# Fitting a minibinder to a DUF2141 protein

How can a small helical protein grip a site built mostly of loops, where greasy side chains lie beside positive charges? That is the problem posed by this DUF2141 domain-containing protein from Sphingobium.

Target: MAAGRTRRIAALAAVPLLLVANSAPPTQPPAPAPTSTAQTSGVLLTISFVGLRSTRGLVRGCLTRDPAAFPDKCEKDPRSLKATIPAAPHAIMRFTGVPSGDYALSILHDENANGRLDTMLGIPKEGVGFSENPALHFSAPKFAAARFHVGSEDVVKEVRIKYFL

Starting 65-residue binder: SVEEFERQLNAAPNLLAALRVIRRNSEAIRASPESEALYKKHIADQYRKHGIDPDDVSDYVYAFL

In silico complex, binder last:
């Protein structure tokens, strides 16, 4: 293969080398989005929902790192983040600029838009959901059962909405 | 019927089973304010049988199952 000249390979490897050489620099697209802008004071938390029974009313969220404010005393945590969106088939809730820390998220499907969870004998009349989708037993979940960590990377969560009435 | 609901509640071996009976009847309970009040009476009786004061349950709201 001194007669096997590199030029011959360049020409005759046209199919494989052409695909390599003529392929745009290929799939090694760099990691698609550098997420390192997370040093700009917080991350994006994106929440999707499954199990909404209707598109009536609003979906309300409270994101807190204070166990005493979880699940329903959001006003007691001045650092809590709140969000409200219309109920919709593929509703997406976003919290921007979320500082690093351990959080729990509580969700209310407020179908009559009155700003609170209506109950009958302590049984929710409206849909509820929590981060980490803990099994629900005789009481609201504790913070620890819903807890997740927010670090330097954006977070995506799916929350199941549950109806008892 | 509310009579069948009461029988099913009374047959429940624990509160989780009672909650399942309540959830199966959610449409009937929600059908009207009058229906809600009627079913609520039986649920309150079930709470008392399990040592739960039906007038003091606000902290247990999210709970069952």
């Amino acid at each position: 293969m001194a007669a096997g000249r590199t030029r011959r390979i360049a020409a005759l490897a046209a199919v494989p080398l052409l695909l390599v050489a003529n392929s745009a620099p290929p799939t090694q697209p760099p990691a698609p989005a550098p997420t390192s802008t997370a040093q700009t004071s917080g991350v994006l938390l994106t929440i999707s929902f499954v199990g909404l029974r209707s598109t009536r009313g609003l979906v309300r969220g409270c994101l807190t790192r204070d166990p005493a404010a979880f699940p329903d005393k959001c006003e007691k945590d001045p650092r809590s983040l709140k969000a409200t969106i219309p109920a919709a088939p593929h509703a997406i809730m976003r919290f921007t600029g979320v500082p690093s820390g351990d959080y729990a998220l509580s969700i209310l499907h407020d179908e009559n838009a009155n700003g609170r969870l209506d109950t009958m004998l302590g049984i929710p009349k409206e849909g509820v959901g929590f981060s980490e989708n803990p099994a629900l037993h005789f009481s609201a979940p504790k913070f620890a059962a819903a807890r997740f960590h927010v670090g330097s990377e954006d977070v995506v969560k799916e929350v199941r909405i549950k109806y008892f009435l | 019927s509310v009579e069948e609901f009461e029988r099913q509640l009374n047959a429940a071996p624990n509160l989780l089973a009672a909650l399942r009976v309540i959830r199966r009847n959610s449409e009937a309970i929600r059908a009207s304010p009058e229906s809600e009040a009627l079913y609520k009476k039986h649920i309150a009786d079930q709470y008392r049988k399990h040592g739960i004061d039906p007038d003091d349950v606000s902290d247990y709201v999210y709970a069952f199952l």

All structures and binding changes here are computed, not observed. Each design alters the incumbent, the best binder so far. Substituted positions belong to the binder, and their contact partners to the target.

## 1. E6R+R23K+V61A

Q: Does E6R+R23K+V61A improve predicted binding over the incumbent?

A: No, it is on a par, and the incumbent stays. Position 6, in helix 1, has no lasting contact either way. In helix 2, Lys23 loses arginine's hydrogen bond to the target's Tyr163 backbone, but also its potentially repulsive approach to Lys162. In helix 4, Ala61 loses valine's contact with Gly122.

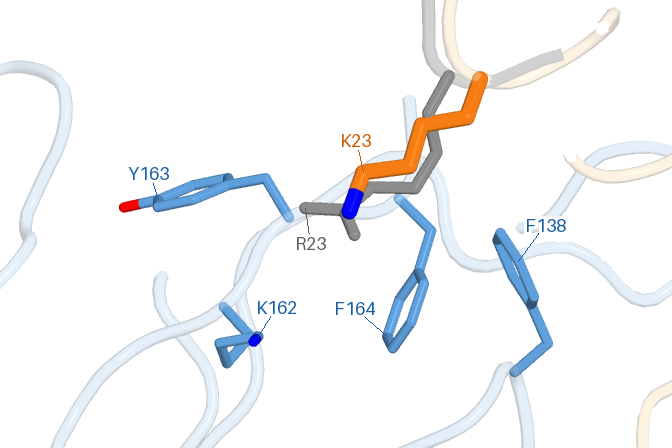
R23K near target Lys162, Tyr163 and Phe164, with old side chains gray, new ones orange and target residues blue. These views use one predicted model apiece and draw its polar contacts as dashes; the discussion ignores those that don't recur across predictions.

## 2. L19A+R23L+Y62F

Q: Is predicted binding gained or reduced with L19A+R23L+Y62F?

A: Reduced. In helix 2, Ala19 trades the target's Phe164 for Phe138, while Leu23 touches both but loses the Tyr163 hydrogen bond. In helix 4, Phe62 rests on Asp72, which tyrosine only grazed. No single substitution can be blamed.

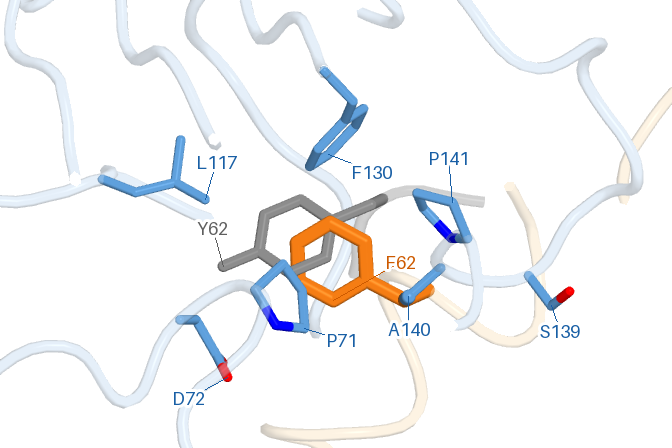
Y62F near target Asp72, Ser139 and Ala140.

## 3. F64L

Q: Is the target expected to be bound less tightly after F64L?

A: No, far more tightly, and this becomes the incumbent. In helix 4, Phe64 only brushed the target's His137, Phe138 and Phe164; Leu64 packs against Phe164. The binder shifts, bringing its Pro54 onto target Leu121, Asp59 onto Phe138 and Val61 onto Ile123. The smaller side chain probably lets the helix seat better.

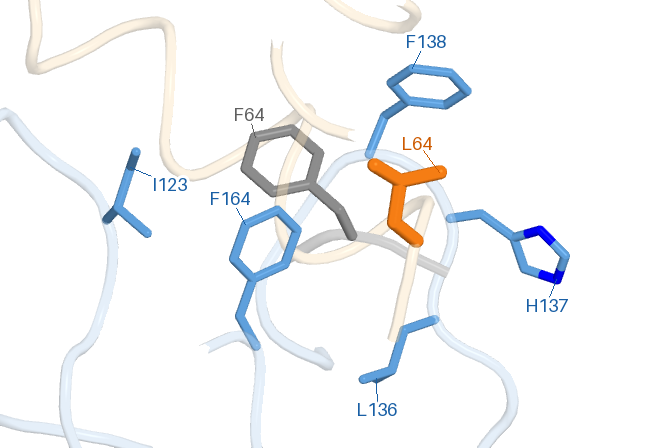
F64L near target His137, Phe138 and Phe164.

## 4. Y62F

Q: What is the likely effect of Y62F alone?

A: Likely a large loss in binding. The incumbent's Tyr62 nestles against target Phe130, Leu136, Ser139 and Ala140. Without the hydroxyl, the binder repositions and the ring meets Ile123, Pro124, Phe138 and Phe164 instead. Tyrosine's polar tip may suit its partly polar niche, though no specific hydrogen bond is evident.

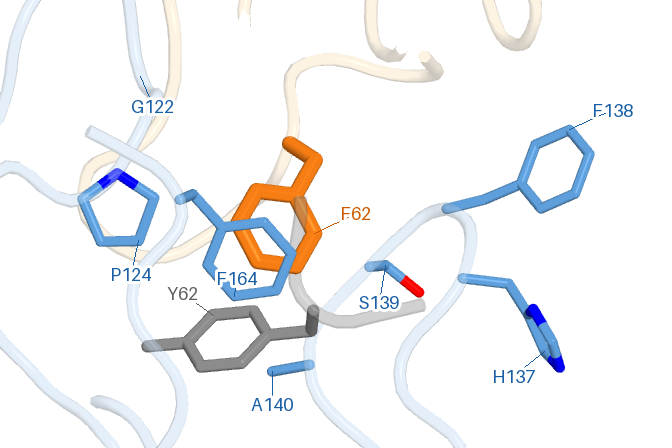
Y62F in superimposed designs, near target Pro124, Phe138 and Phe164.

## 5. K40R+L64I+L65N

Q: Is K40R+L64I+L65N predicted to bind worse than the incumbent?

A: Yes, worse. Arg40, in helix 3, keeps the target's Met120 and Leu121, and Ile64 keeps Phe164. At the binder's tail, Leu65 packed against Leu136, Lys162 and Phe164, with a backbone hydrogen bond to Lys162; polar Asn65 merely skims the last two. That is a plausible, unisolated cause.

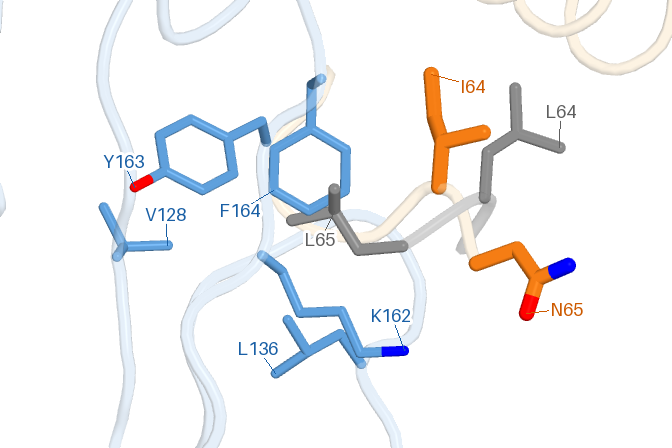
L64I+L65N near target Leu136, Lys162 and Phe164.

## 6. V61A

Q: Does V61A improve predicted binding?

A: No, it declines sharply. Val61 now packs against target Ile123, Pro124 and Phe164, whereas alanine reaches only Gly122 and the binder moves. This substitution was tolerated within design 1, presumably because valine had less to lose in that pose.

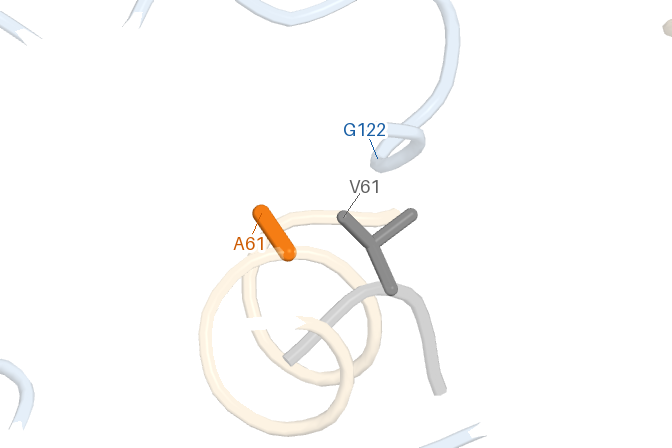
V61A in superimposed designs, near target Gly122.

## 7. L19A+Y47H+A63T

Q: Is modelled binding gained or reduced with L19A+Y47H+A63T?

A: Greatly reduced, with no reliable placement of the binder. In the incumbent, Leu19 covers target Ile123 and Phe164, Tyr47 (helix 3) packs on Leu121 and hydrogen-bonds to its backbone, and Ala63 (helix 4) meets Phe138. Any of these could be disrupted.

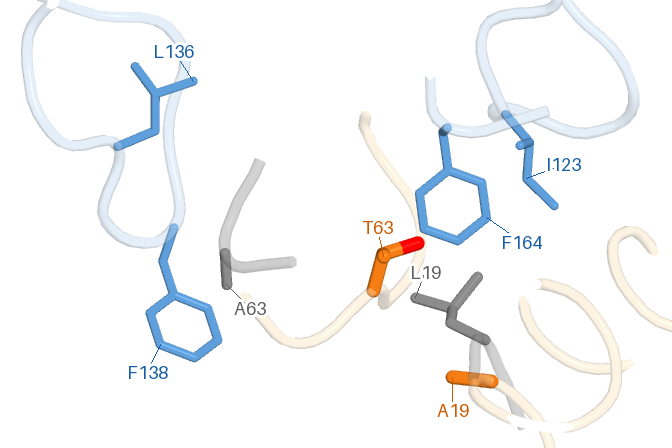
L19A+A63T in superimposed designs, near target Ile123, Phe138 and Phe164.

## 8. D59T+Y62L+L65I

Q: Is the target expected to be bound less tightly after D59T+Y62L+L65I?

A: Yes, far less tightly. The pose changes: Thr59 in helix 4 leaves target Phe138, Leu62 abandons tyrosine's niche, and Ile65 loses the tail's contacts. Greasiness alone seems insufficient without the matching shape.

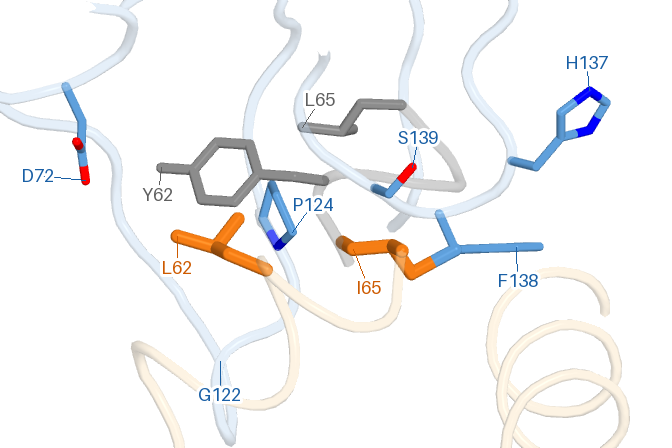
Y62L+L65I in superimposed designs, near target Gly122 and Phe138.

## 9. L19F+E36I+Y62F

Q: What is the likely effect of L19F+E36I+Y62F?

A: Likely a large loss, and the pose is uncertain. Phe19 adds bulk where leucine met target Ile123 and Phe164, and Ile36 in helix 3 cannot form glutamate's salt bridge to Lys125. Their roles are unclear, since Y62F is damaging alone.

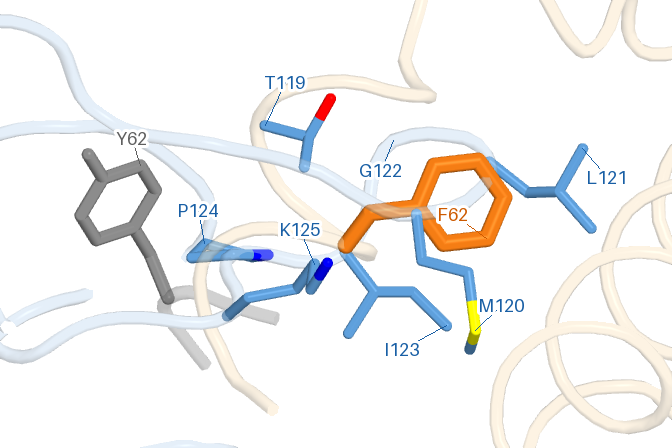
Y62F in superimposed designs, near the target loop from Thr119 to Lys125.

## 10. S58M

Q: Is S58M predicted to bind worse than the incumbent?

A: Yes, much worse, with no dependable pose. Ser58, in helix 4, only grazes target Gly122. Methionine might crowd that loop, but the contacts cannot tell us.

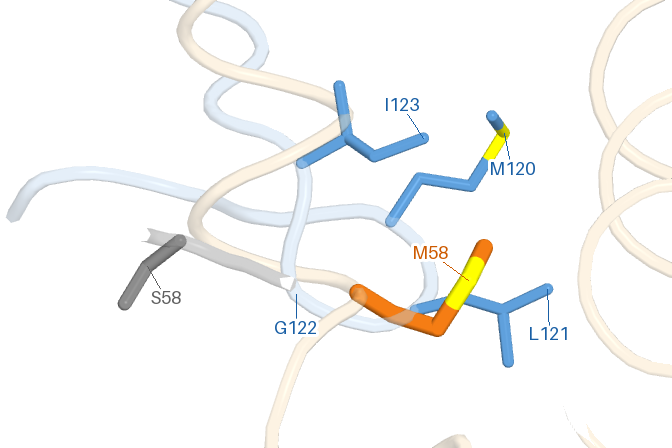
S58M in superimposed designs, near target Leu121, Gly122 and Ile123.

## 11. R23K+K40A+S58M

Q: Does R23K+K40A+S58M improve predicted binding?

A: Yes, and all three substitutions are carried forward. Lys23 preserves arginine's contacts with target Tyr163 and Phe164. Ala40 keeps Met120 but releases Leu121, which binder Ala44 now touches, and Met58 packs against Pro124. Given design 10, methionine appears to depend on its companions; perhaps trimming Lys40 gives the target loop room.

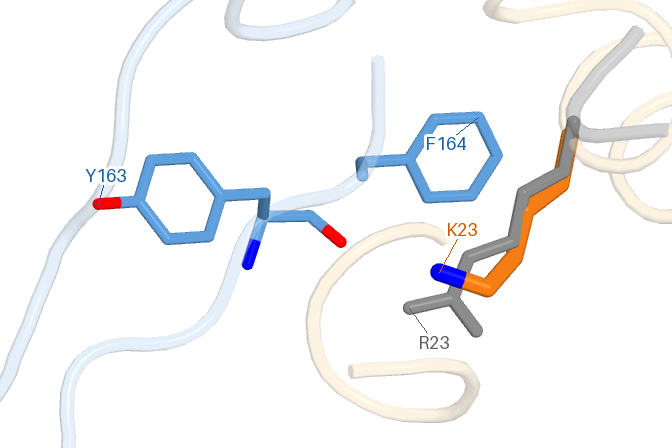
R23K near target Tyr163 and Phe164.

## 12. K23R

Q: Is predicted binding gained or reduced with K23R?

A: Neither; it is about unchanged, so Lys23 stays. Arginine adds a hydrogen bond to the target's Phe164 backbone, while binder Ile22 loses touch with that residue. Either base serves, suggesting that the previous gain comes from K40A and S58M together.

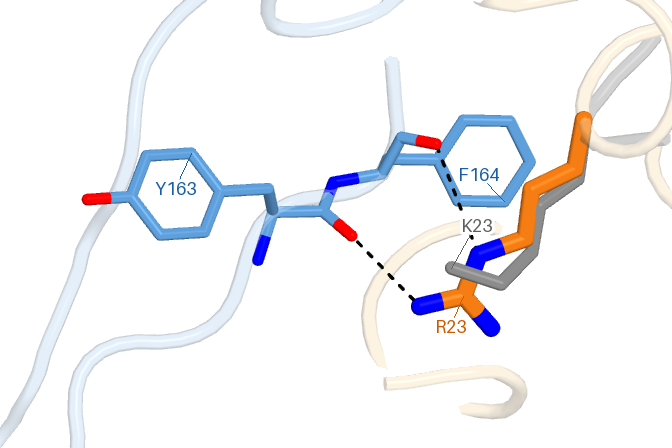
K23R near target Tyr163 and Phe164.

## 13. Y60R

Q: Is the target expected to be bound less tightly after Y60R?

A: Yes, less tightly. Tyr60, in helix 4, lies against target Phe138. Arginine hardly reaches it, and binder Leu16 and Asp59 lose it too. A flexible, charged side chain probably covers this ring poorly.

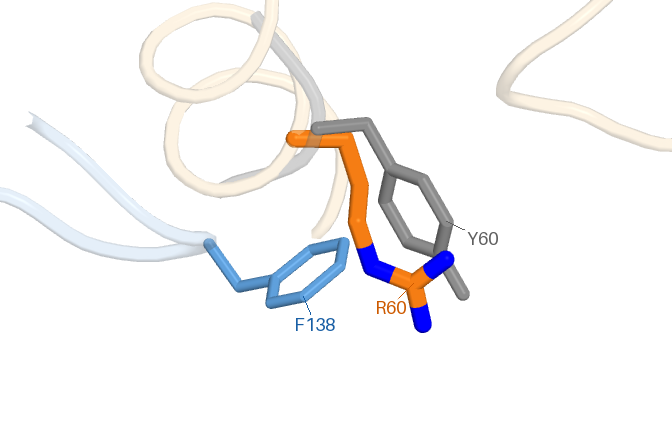
Y60R near target Phe138.

## 14. R30Y

Q: What is the likely effect of R30Y?

A: Likely a loss in binding. Arg30, in helix 2, packs against target Leu165 and the like-charged Arg53. Tyrosine removes that charge pairing, keeps Leu165 and hydrogen-bonds to Arg53 and the Lys125 backbone. Binder Glu36 loses Met120, but the contacts do not clearly explain the decline.

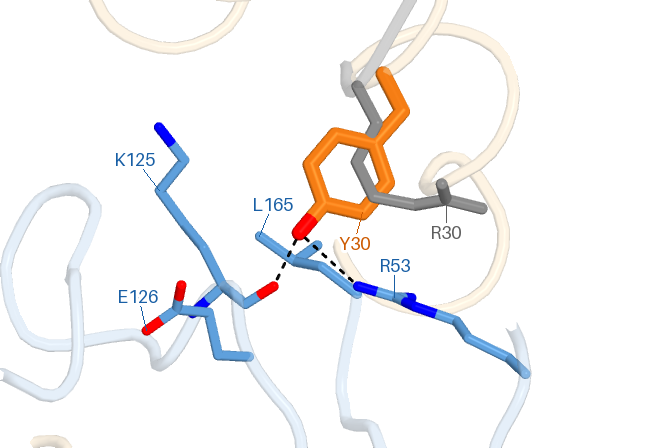
R30Y near target Arg53, Lys125 and Leu165.

## 15. Y60V

Q: Is Y60V predicted to bind worse than the incumbent?

A: No, they are comparable, and Tyr60 stays. Valine still packs against target Phe138. Considered alongside arginine, this suggests that nonpolar contact matters here more than an aromatic ring.

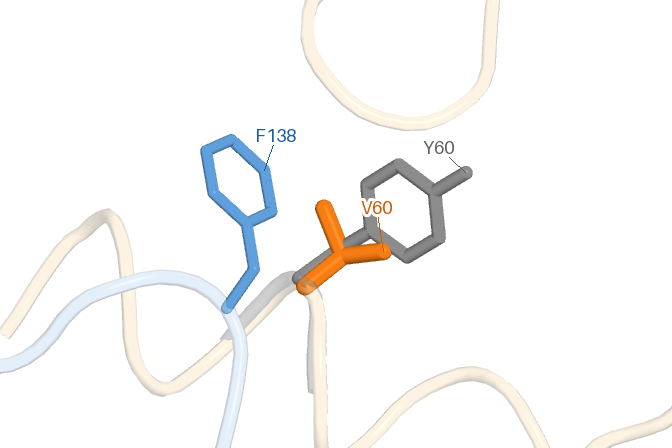
Y60V near target Phe138.

## 16. R30Q+Y60L+Y62F

Q: Does R30Q+Y60L+Y62F improve predicted binding?

A: No, it falls steeply. Gln30 leaves target Arg53 and hydrogen-bonds to the Leu165 backbone. Leu60 keeps Phe138, although binder Leu16 loses it, and Phe62 retains tyrosine's neighbours. These contacts explain little; design 4 makes the missing hydroxyl a suspect.

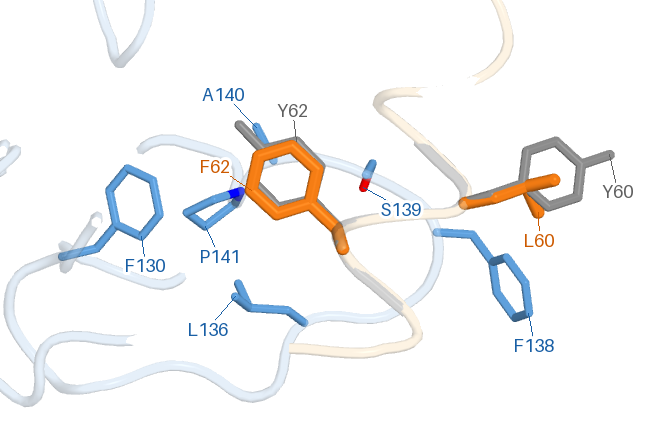
Y60L+Y62F near target Phe130, Leu136, Phe138 and Ser139.

## What this target wants

The best design is number 11, carrying R23K+K40A+S58M+F64L, with a confidently modelled interface and far better predicted binding than the start.

Final binder: SVEEFERQLNAAPNLLAALRVIKRNSEAIRASPESEALYAKHIADQYRKHGIDPDDVMDYVYALL

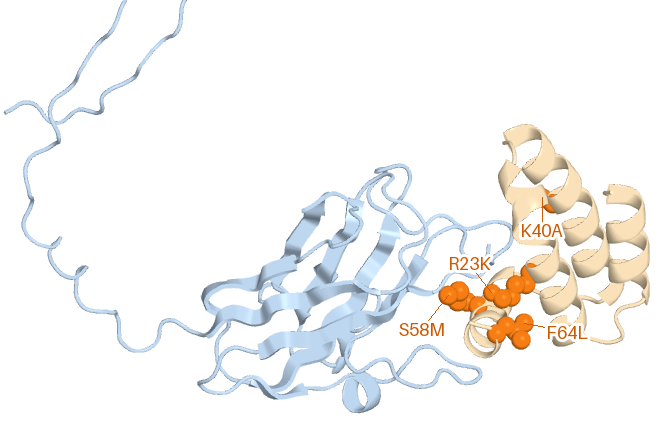
The final complex, target pale blue and binder pale orange, with side chains that differ from the start as orange spheres.

The predictions favor a closely fitted, mostly nonpolar face. Binder Val61 and Leu64 meet target Phe164, Tyr62 fills the niche by Phe130 and Ser139, and tyrosine or valine at 60 covers Phe138. Lysine or arginine at 23 bonds to the Tyr163 backbone. Met58 reaches Pro124, but is favored only alongside Ala40. Binder Leu19, Glu36, Tyr47 and Leu65 also look worth keeping, though none is tested alone.

The predictions argue against alanine at 61 in this pose, phenylalanine at 62 or 64, arginine at 60 and tyrosine at 30, despite its extra hydrogen bonds.